# Designing a minibinder against DNA polymerase III subunit beta

The target was the beta subunit of bacterial DNA polymerase III, the sliding clamp that holds the polymerase on DNA.

Target sequence, possibly a single domain: MGLIIESTENKKILITGTDIELQTLYGRVEFAARANGKTLEIALSTFASLEAFEAKASVITTSVPMGNLNVELEAGQAQDLDNSLMYMKAALEQEGYSVIIEE

The site centred on a beta strand and the loop after it, with an acidic patch nearby. Against it lay an 84-residue minibinder.

Starting binder sequence: MNIDDVKAFAEPQVRDYLLKEHGAGKARLLSIRFDESFDEEKRITILDVRATFRLVKDPDKVRVLLRRAEWDGGDNPVVYGPLN

A model of the two together, with the target as the first chain:
């Protein structure tokens, strides 16, 4: 499961160091679950497409930031892939991208 | 906290992954193994979790799920996921 990250009129996806625009980018997340359940660390990796990820292509560096997102959790919130995707989707939408969680 | 507590924290995450990824009753867990090691530079215990399973609809293929836990001896170990 991953993220389909789409450019919008207000936020373009540019390959770093170029003027090349992408319409879409494929995101994968990893998360670090802690026993105390207070924070969830989420890391985004981006690829040119789902097919590129499945072919084991390298990550692609673009204007979409890759890096760690730290989320403070309320008591009982699950530390799993579904919530990690949801939190990363929300963070990217705040940056201006359109994001769809792909099954 | 001891290493058995760390294993107890890590194991449900394997089972939850199989349930969410494949659906209830669609994956049969065969084994869960823990390999312990120590990282001298970081001064942490590493617990490599290897689970083997089969999908009901593809019973001839044994599949592997990997997880890593890290523990510094305190009360707040971490489990990374997904790894594959």
């Amino acid at each position: 499961m991953g993220l389909i990250i789409e450019s919008t009129e207000n936020k373009k996806i540019l390959i770093t160091g170029t003027d090349i625009e992408l319409q879409t980018l494929y995101g994968r997340v990893e998360f670090a679950a802690r026993a105390n359940g207070k924070t969830l660390e989420i890391a985004l990796s981006t690829f040119a497409s789902l097919e590129a990820f499945e072919a084991k292509a390298s990550v692609i560096t673009t204007s979409v930031p890759m890096g760690n997102l730290n989320v403070e959790l309320e008591a009982g919130q699950a530390q799993d892939l579904d919530n990690s995707l949801m939190y990363m989707k929300a963070a990217l939408e705040q940056e201006g991208y359109s994001v769809i969680i792909e099954e | 906290m001891n290493i058995d507590d760390v294993k107890a924290f890590a194991e449900p995450q394997v089972r939850d992954y199989l349930l969410k990824e494949h659906g209830a009753g669609k994956a049969r867990l065969l084994s869960i193994r823990f390999d312990e090691s120590f990282d001298e530079e970081k001064r942490i215990t590493i617990l490599d979790v290897r689970a083997t399973f089969r999908l009901v609809k593809d019973p001839d293929k044994v599949r592997v799920l990997l997880r890593r836990a890290e523990w510094d001896g305190g009360d707040n170990p971490v489990v990374y996921g997904p790894l594959n």

The binder's fourth strand and adjoining loop ran along the target strand, with backbone hydrogen bonds from Pro77, Val79 and Gly81 to target Ala35, Ala33 and Phe31, respectively. From the binder's first helix, Phe9 rested on the same stretch, while Lys20 formed salt bridges with target Asp80 and Asp82.

All structures here were computer models, and the effects on binding were predicted from them rather than measured. A script chose the replacements, making each mutant from the current lead, the best design up to that point.

1. F9E, V78L and V79N likely made a far looser binder than the starting design. Binder Phe9 had covered target Ala33, Arg34 and Ala35, while in the pairing strand Val78 had lain against target Ala32 and Arg34, and Val79 had bonded to target Ala33. The mutant could not be placed reliably on the target and was dropped. Trading an aromatic ring for a charge and removing strand-favoring valines could both have hurt.

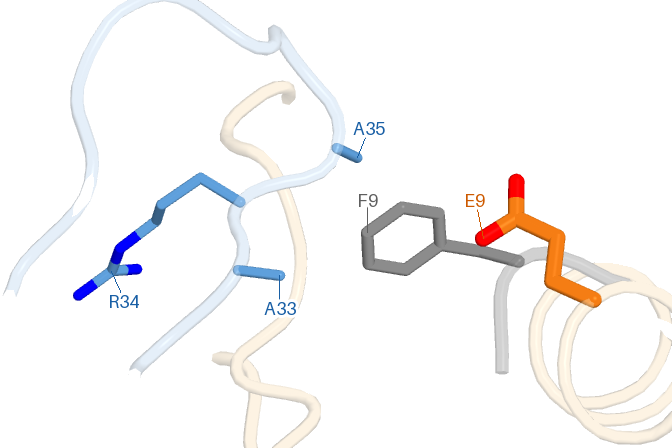
F9E is shown with the mutant laid onto the earlier pose, the old side chain in gray, the new one in orange and target Ala33, Arg34 and Ala35 in blue. Here and below, any dashes link polar atoms that lie close in one sampled model; the discussion ignores those that don't recur across predictions.

2. When it came to K20S, D60S and P77F, predicted binding got much worse. Binder Lys20 had paired with the acidic patch and Pro77 had nestled against target Ala35, whereas Asp60, in a binder loop, had no lasting contact. No dependable complex emerged, and the starting design stayed. Serine cannot form a salt bridge and phenylalanine lacks proline's backbone restraint, but neither effect was tested alone.

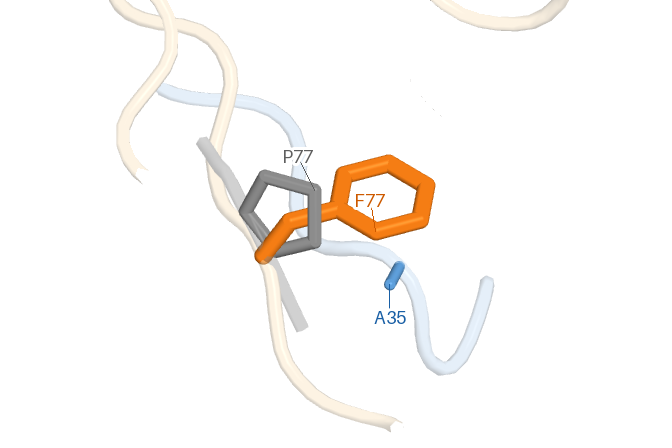
P77F is shown beside target Ala35.

3. The modelled interface after V78L alone was plausibly far less stable. Valine in the binder's fourth strand had fitted against target Ala32 and Arg34; with leucine, the binding position became uncertain, so valine was kept. Both are hydrophobic, which suggested that shape mattered: valine branches next to the backbone and suits strands, while leucine reaches farther. This replacement could by itself have accounted for mutant 1.

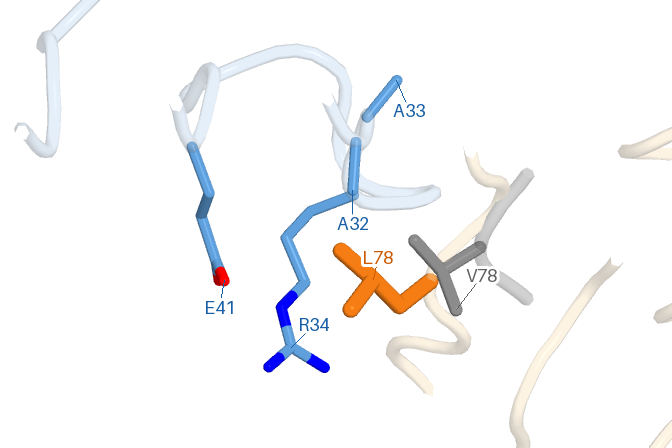
V78L is shown with target Ala32, Ala33, Arg34 and Glu41.

4. From what the model said, G81Y likely enhanced binding, and this mutant became the current lead. Glycine in the binder's fourth strand had offered target Phe31 only backbone hydrogen bonding. Tyrosine preserved that and added packing against the same residue. Binder Leu83 also settled onto target Arg28, Val29 and Glu30, although binder Phe9 lost touch with target Ala33. Broader coverage at this end of the strand probably outweighed that loss.

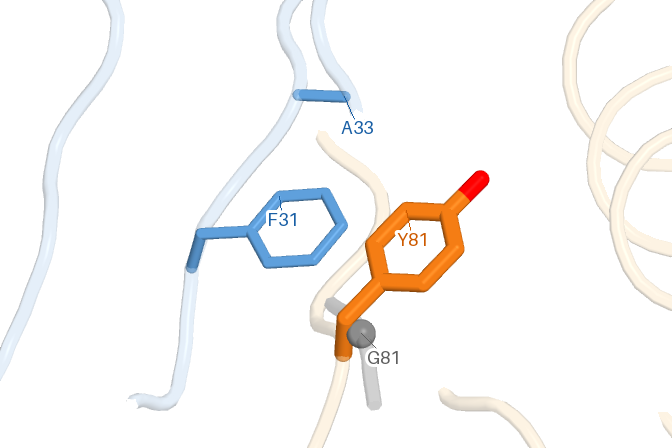
G81Y is shown with target Phe31 and Ala33.

5. N76D was predicted to make a much looser binder than the current lead, and the mutant was set aside. In the loop before the binder's fourth strand, Asn76 had contacted target Arg34 and Asn36 and hydrogen-bonded to the backbone of target Ala35 and Asn36. Aspartate retained these contacts, exchanged a backbone hydrogen bond to Arg34 for a salt bridge, and added a hydrogen bond to Asn36. These seemingly favorable contacts did not explain the result.

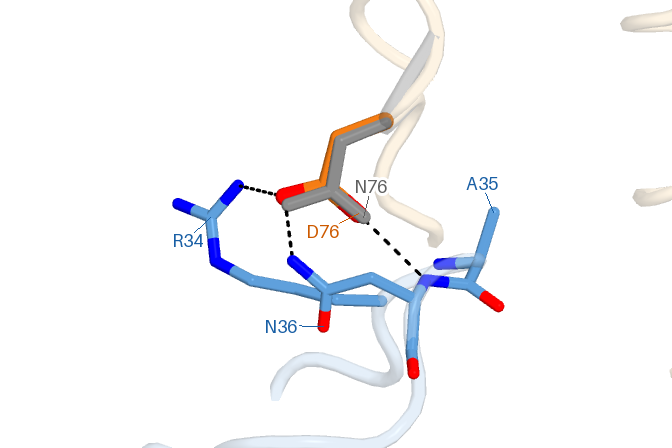
N76D is shown with target Arg34, Ala35 and Asn36.

6. With N76D and Y81H together, computed binding got better, and both were carried forward. Binder Asp76 made the same contacts as in mutant 5, and His81, like tyrosine, lay against target Phe31 and bonded to its backbone. Binder Phe9 regained target Ala33, while binder Asn84 lost a backbone hydrogen bond to target Arg28. Only Y81H distinguished this mutant from the previous one, so histidine was favored over tyrosine when Asp76 was present. Perhaps its smaller ring let the strand settle more comfortably.

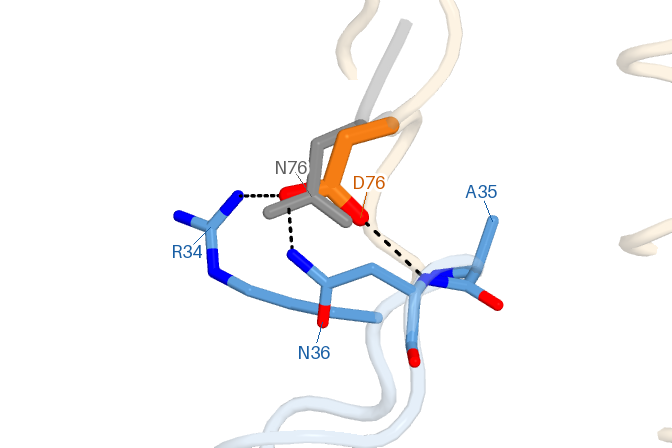
N76D is shown in this double mutant beside target Arg34, Ala35 and Asn36.

7. After D75A, V79I and Y80L, the predicted interface was far less stable, and the current lead stood. Binder Asp75 had only grazed target Ala35 from its loop, but Val79 had paired with target Ala33 and Tyr80 had covered target Ala32. The model found no convincing arrangement for the mutant. Reshaping neighboring side chains in the middle of the pairing strand was a possible cause, though D75A could not be excluded.

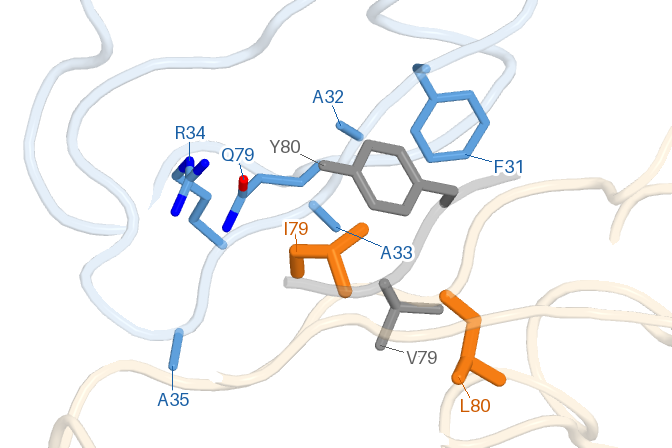
V79I and Y80L are overlaid on the earlier pose, with target Phe31 through Ala35 and Gln79.

8. According to the model, F9M likely diminished binding greatly. The ring of Phe9 had reached from the binder's first helix onto target Ala33, Arg34 and Ala35. With methionine no trustworthy complex was obtained, so Phe9 remained. Hydrophobicity alone was apparently insufficient, as a flexible chain cannot reproduce the broad, rigid face of a ring.

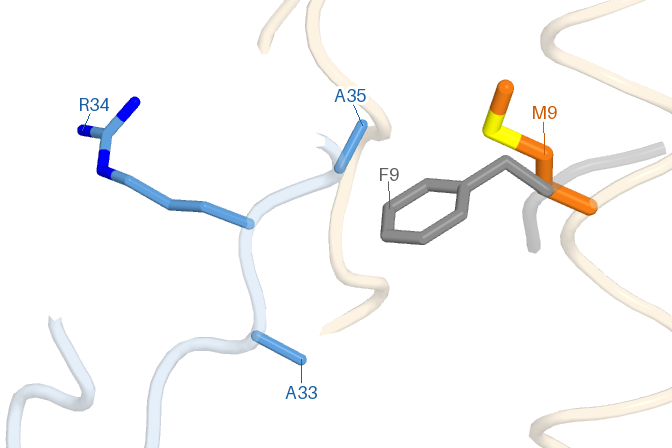
F9M is overlaid on the earlier pose beside target Ala33, Arg34 and Ala35.

9. D76Y and H81L were expected to give a far looser binder than the current lead, and neither was kept. Binder Asp76 had held a polar network around target Arg34 and Asn36, and His81 had leaned on target Phe31. The mutant's placement was too uncertain to read contacts from. Bulky, neutral tyrosine could not have supplied the salt bridge, although leucine may also have contributed to the decline.

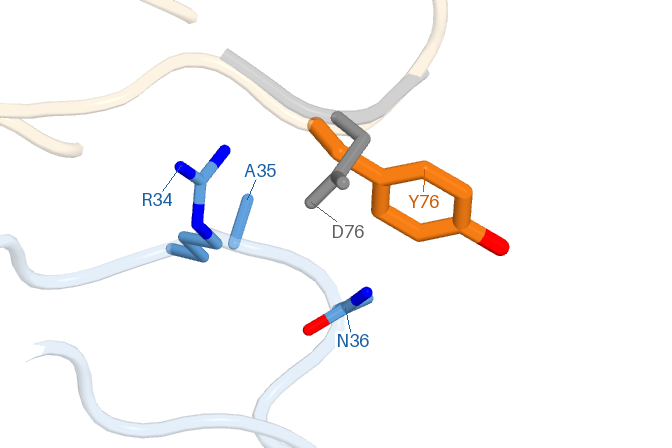
D76Y is shown with target Arg34, Ala35 and Asn36.

10. As for Q13M and V79I, predicted binding got much worse, and the pair was discarded. In the binder's first helix, Gln13 had only brushed target Ala33, whereas methionine packed against it. Binder Ile79 maintained valine's backbone bonding to that same alanine. The contacts offered no clear explanation. V79I had also appeared in mutant 7, but it was never isolated.

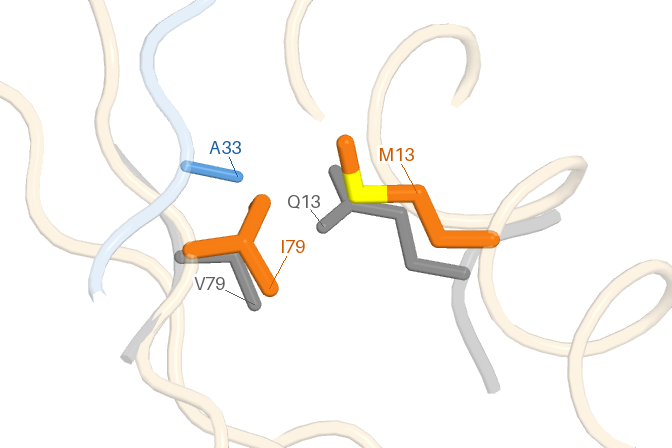
V79I and Q13M are shown with target Ala33.

11. The modelled interface after D16N, K20A and L83D was plausibly less stable, so the current lead held. On the binder's helix, Asn16 removed a negative charge near target Asp80, while Ala20 gave up the salt bridge to Asp80 and touched target Leu81. Binder Asp83 lost leucine's packing across target Arg28, Val29 and Glu30, and binder His81 let go of target Phe31 entirely. Elsewhere, binder Tyr17 reached target Leu81, and binder Glu21 and Arg67 formed salt bridges with target Arg28 and Glu30, respectively. These gains apparently did not offset the loosened strand end.

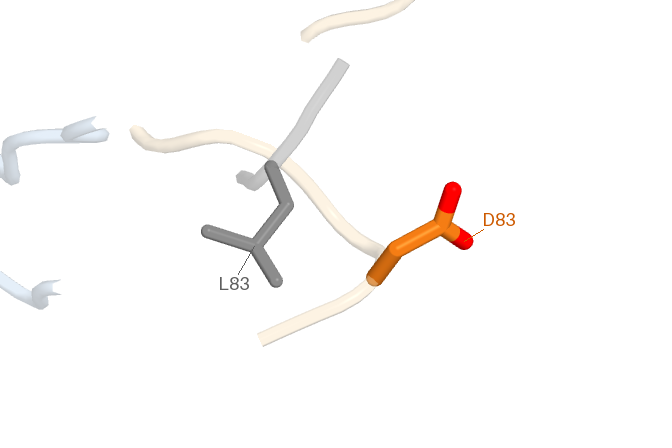
L83D is shown with the old binder laid onto the new pose and no target residue near enough to draw.

12. The model indicated that D76T likely diminished binding sharply. Binder Asp76 had engaged target Arg34, Ala35 and Asn36, but with threonine no reliable binding mode appeared, and aspartate stayed. Threonine is uncharged and branches near the backbone, so it probably could not reproduce aspartate's polar contacts in this loop.

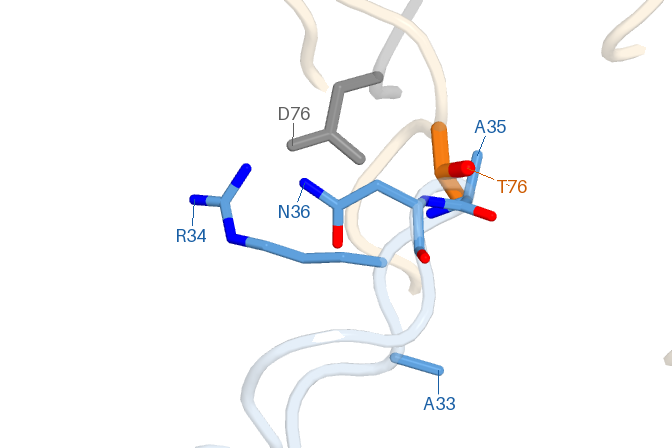
D76T is overlaid on the earlier pose, with target Ala33 through Asn36.

13. V79S, H81N and L83R made a far looser binder in the prediction and were dropped. Binder Val79 had paired with target Ala33, His81 with target Phe31, and Leu83 had covered target Arg28 through Glu30. The mutant had no well-defined position on the target. Making this whole stretch more polar may have weakened both its packing and its preference for a strand shape.

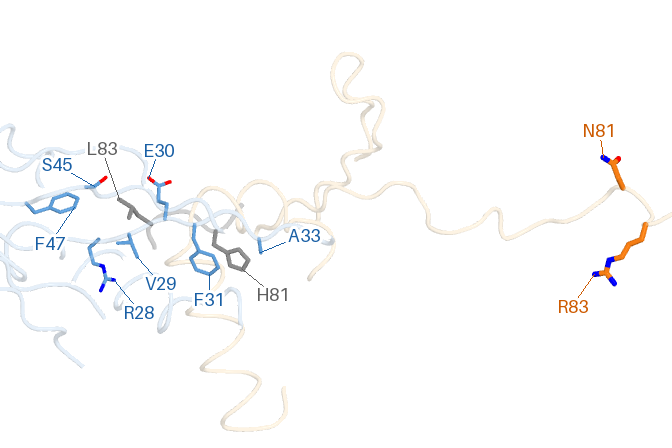
L83R and H81N are overlaid on the earlier pose, with target residues including Arg28, Val29, Glu30 and Phe31.

14. When it came to D16S, computed binding got much worse. Binder Asp16 had sat close to target Asp80, so removing its charge might have relieved repulsion, yet the mutant could not be placed with confidence. The contacts did not account for this, though serine's modest tendency to form helices may have played a part. Asp16 was retained.

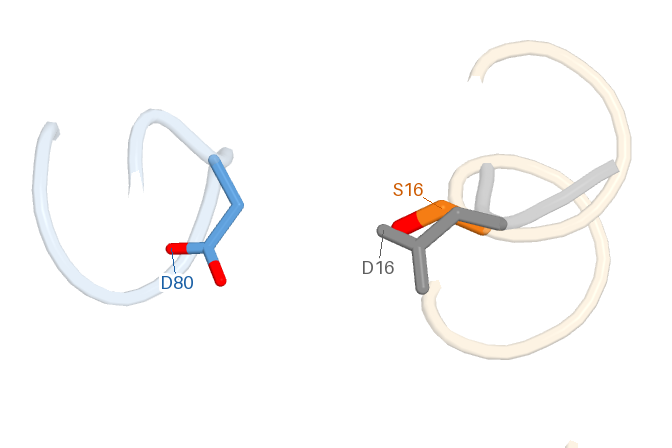
D16S is overlaid on the earlier pose beside target Asp80.

15. Following D76N and P82E, the predicted interface was far less stable, and neither replacement was adopted. Binder Asp76 had formed a salt bridge with target Arg34, and Pro82, just past the strand, had skimmed target Glu30. No credible complex resulted. Since earlier leads had accommodated Asn76, suspicion fell partly on exchanging a rigid proline for an acid near Glu30, but the effects were not separated.

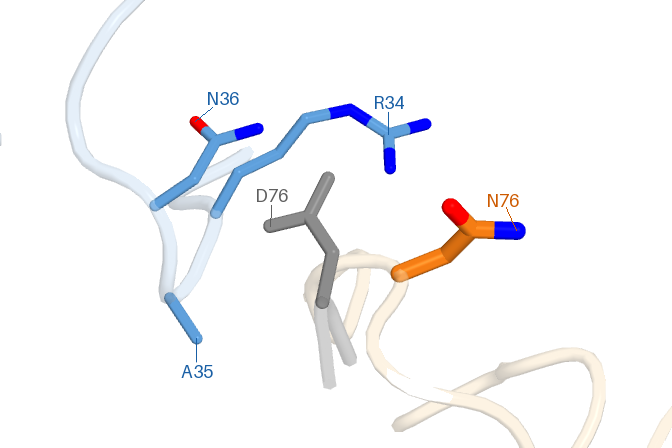
D76N is overlaid on the earlier pose, with target Arg34, Ala35 and Asn36.

16. From what the model said, E21K, D76E and V78N likely diminished binding severely, leaving the current lead unchanged. Binder Glu21 had lightly touched target Leu81 from the helix, Asp76 had bonded to the target loop, and Val78 had rested on target Ala32 and Arg34. The new arrangement was unresolved. A reversed charge, a longer acid or a polar group at a packing position could each have been responsible.

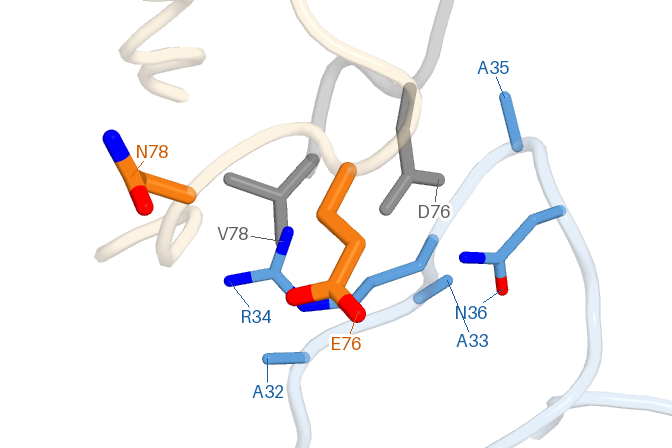
D76E and V78N are overlaid on the earlier pose, with target Ala32 through Asn36.

17. K20L, R67M and H81G were predicted to make a tighter binder than the current lead, and all were kept. Binder Leu20 traded lysine's salt bridge for packing across target Asp80, Leu81 and Asp82. Along the same helix, Tyr17 gained contact with target Phe31 and Leu81, and Glu21 formed a salt bridge with target Arg28. Binder position 67, in the third strand, had no steady contact before or after. Binder Gly81 preserved the backbone bonding to target Phe31, but the packing from binder positions 81 and 83 disappeared. A more fully engaged helix seemed to compensate, though no single replacement could be credited.

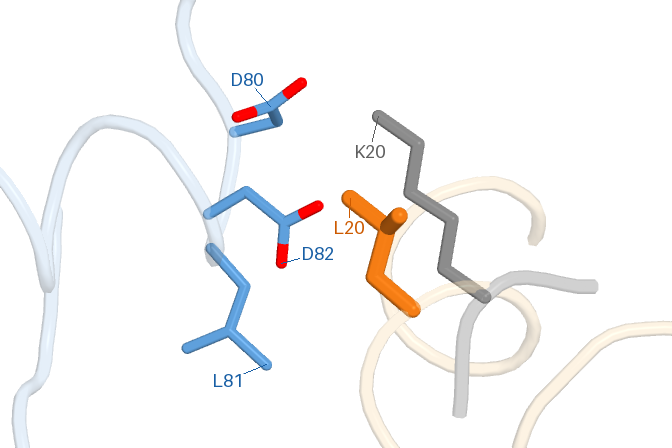
K20L is shown with target Asp80, Leu81 and Asp82.

Mutant 17 was the best design overall, with a confidently modelled interface and far better predicted binding than the start. Because position 81 had returned to glycine, its net replacements were K20L, R67M and N76D.

Final binder sequence: MNIDDVKAFAEPQVRDYLLLEHGAGKARLLSIRFDESFDEEKRITILDVRATFRLVKDPDKVRVLLMRAEWDGGDDPVVYGPLN

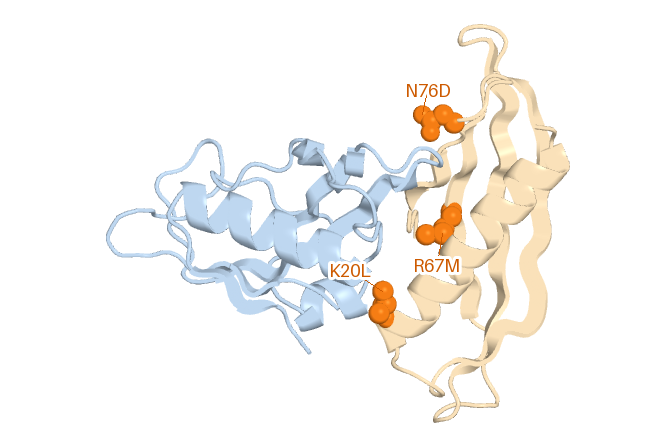
The final complex is shown with the target in pale blue, the binder in pale orange and the side chains differing from the start as orange spheres.

For this target, the predictions favored a binder whose backbone at positions 77, 79 and 81 paired with target Ala35, Ala33 and Phe31. Compact, branched Val78 and aromatic Phe9 supplied packing that even hydrophobic substitutes failed to match. Binder Pro77, Val79 and Tyr80 persisted in every lead, although none was tested alone. At binder position 76, the predictions favored a short hydrogen-bonding side chain facing target Arg34 and Asn36, with the merit of aspartate depending on its companions. Binder position 81 accepted glycine or a ring, again depending on context.

On the helix, the preferred combination placed Tyr17 and Leu20 against the hydrophobic surface around target Leu81, set Glu21 opposite target Arg28, and retained Asp16. The predictions argued against serine at binder position 16, threonine at 76, and combinations that enlarged residue 76 or made the strand's valines polar.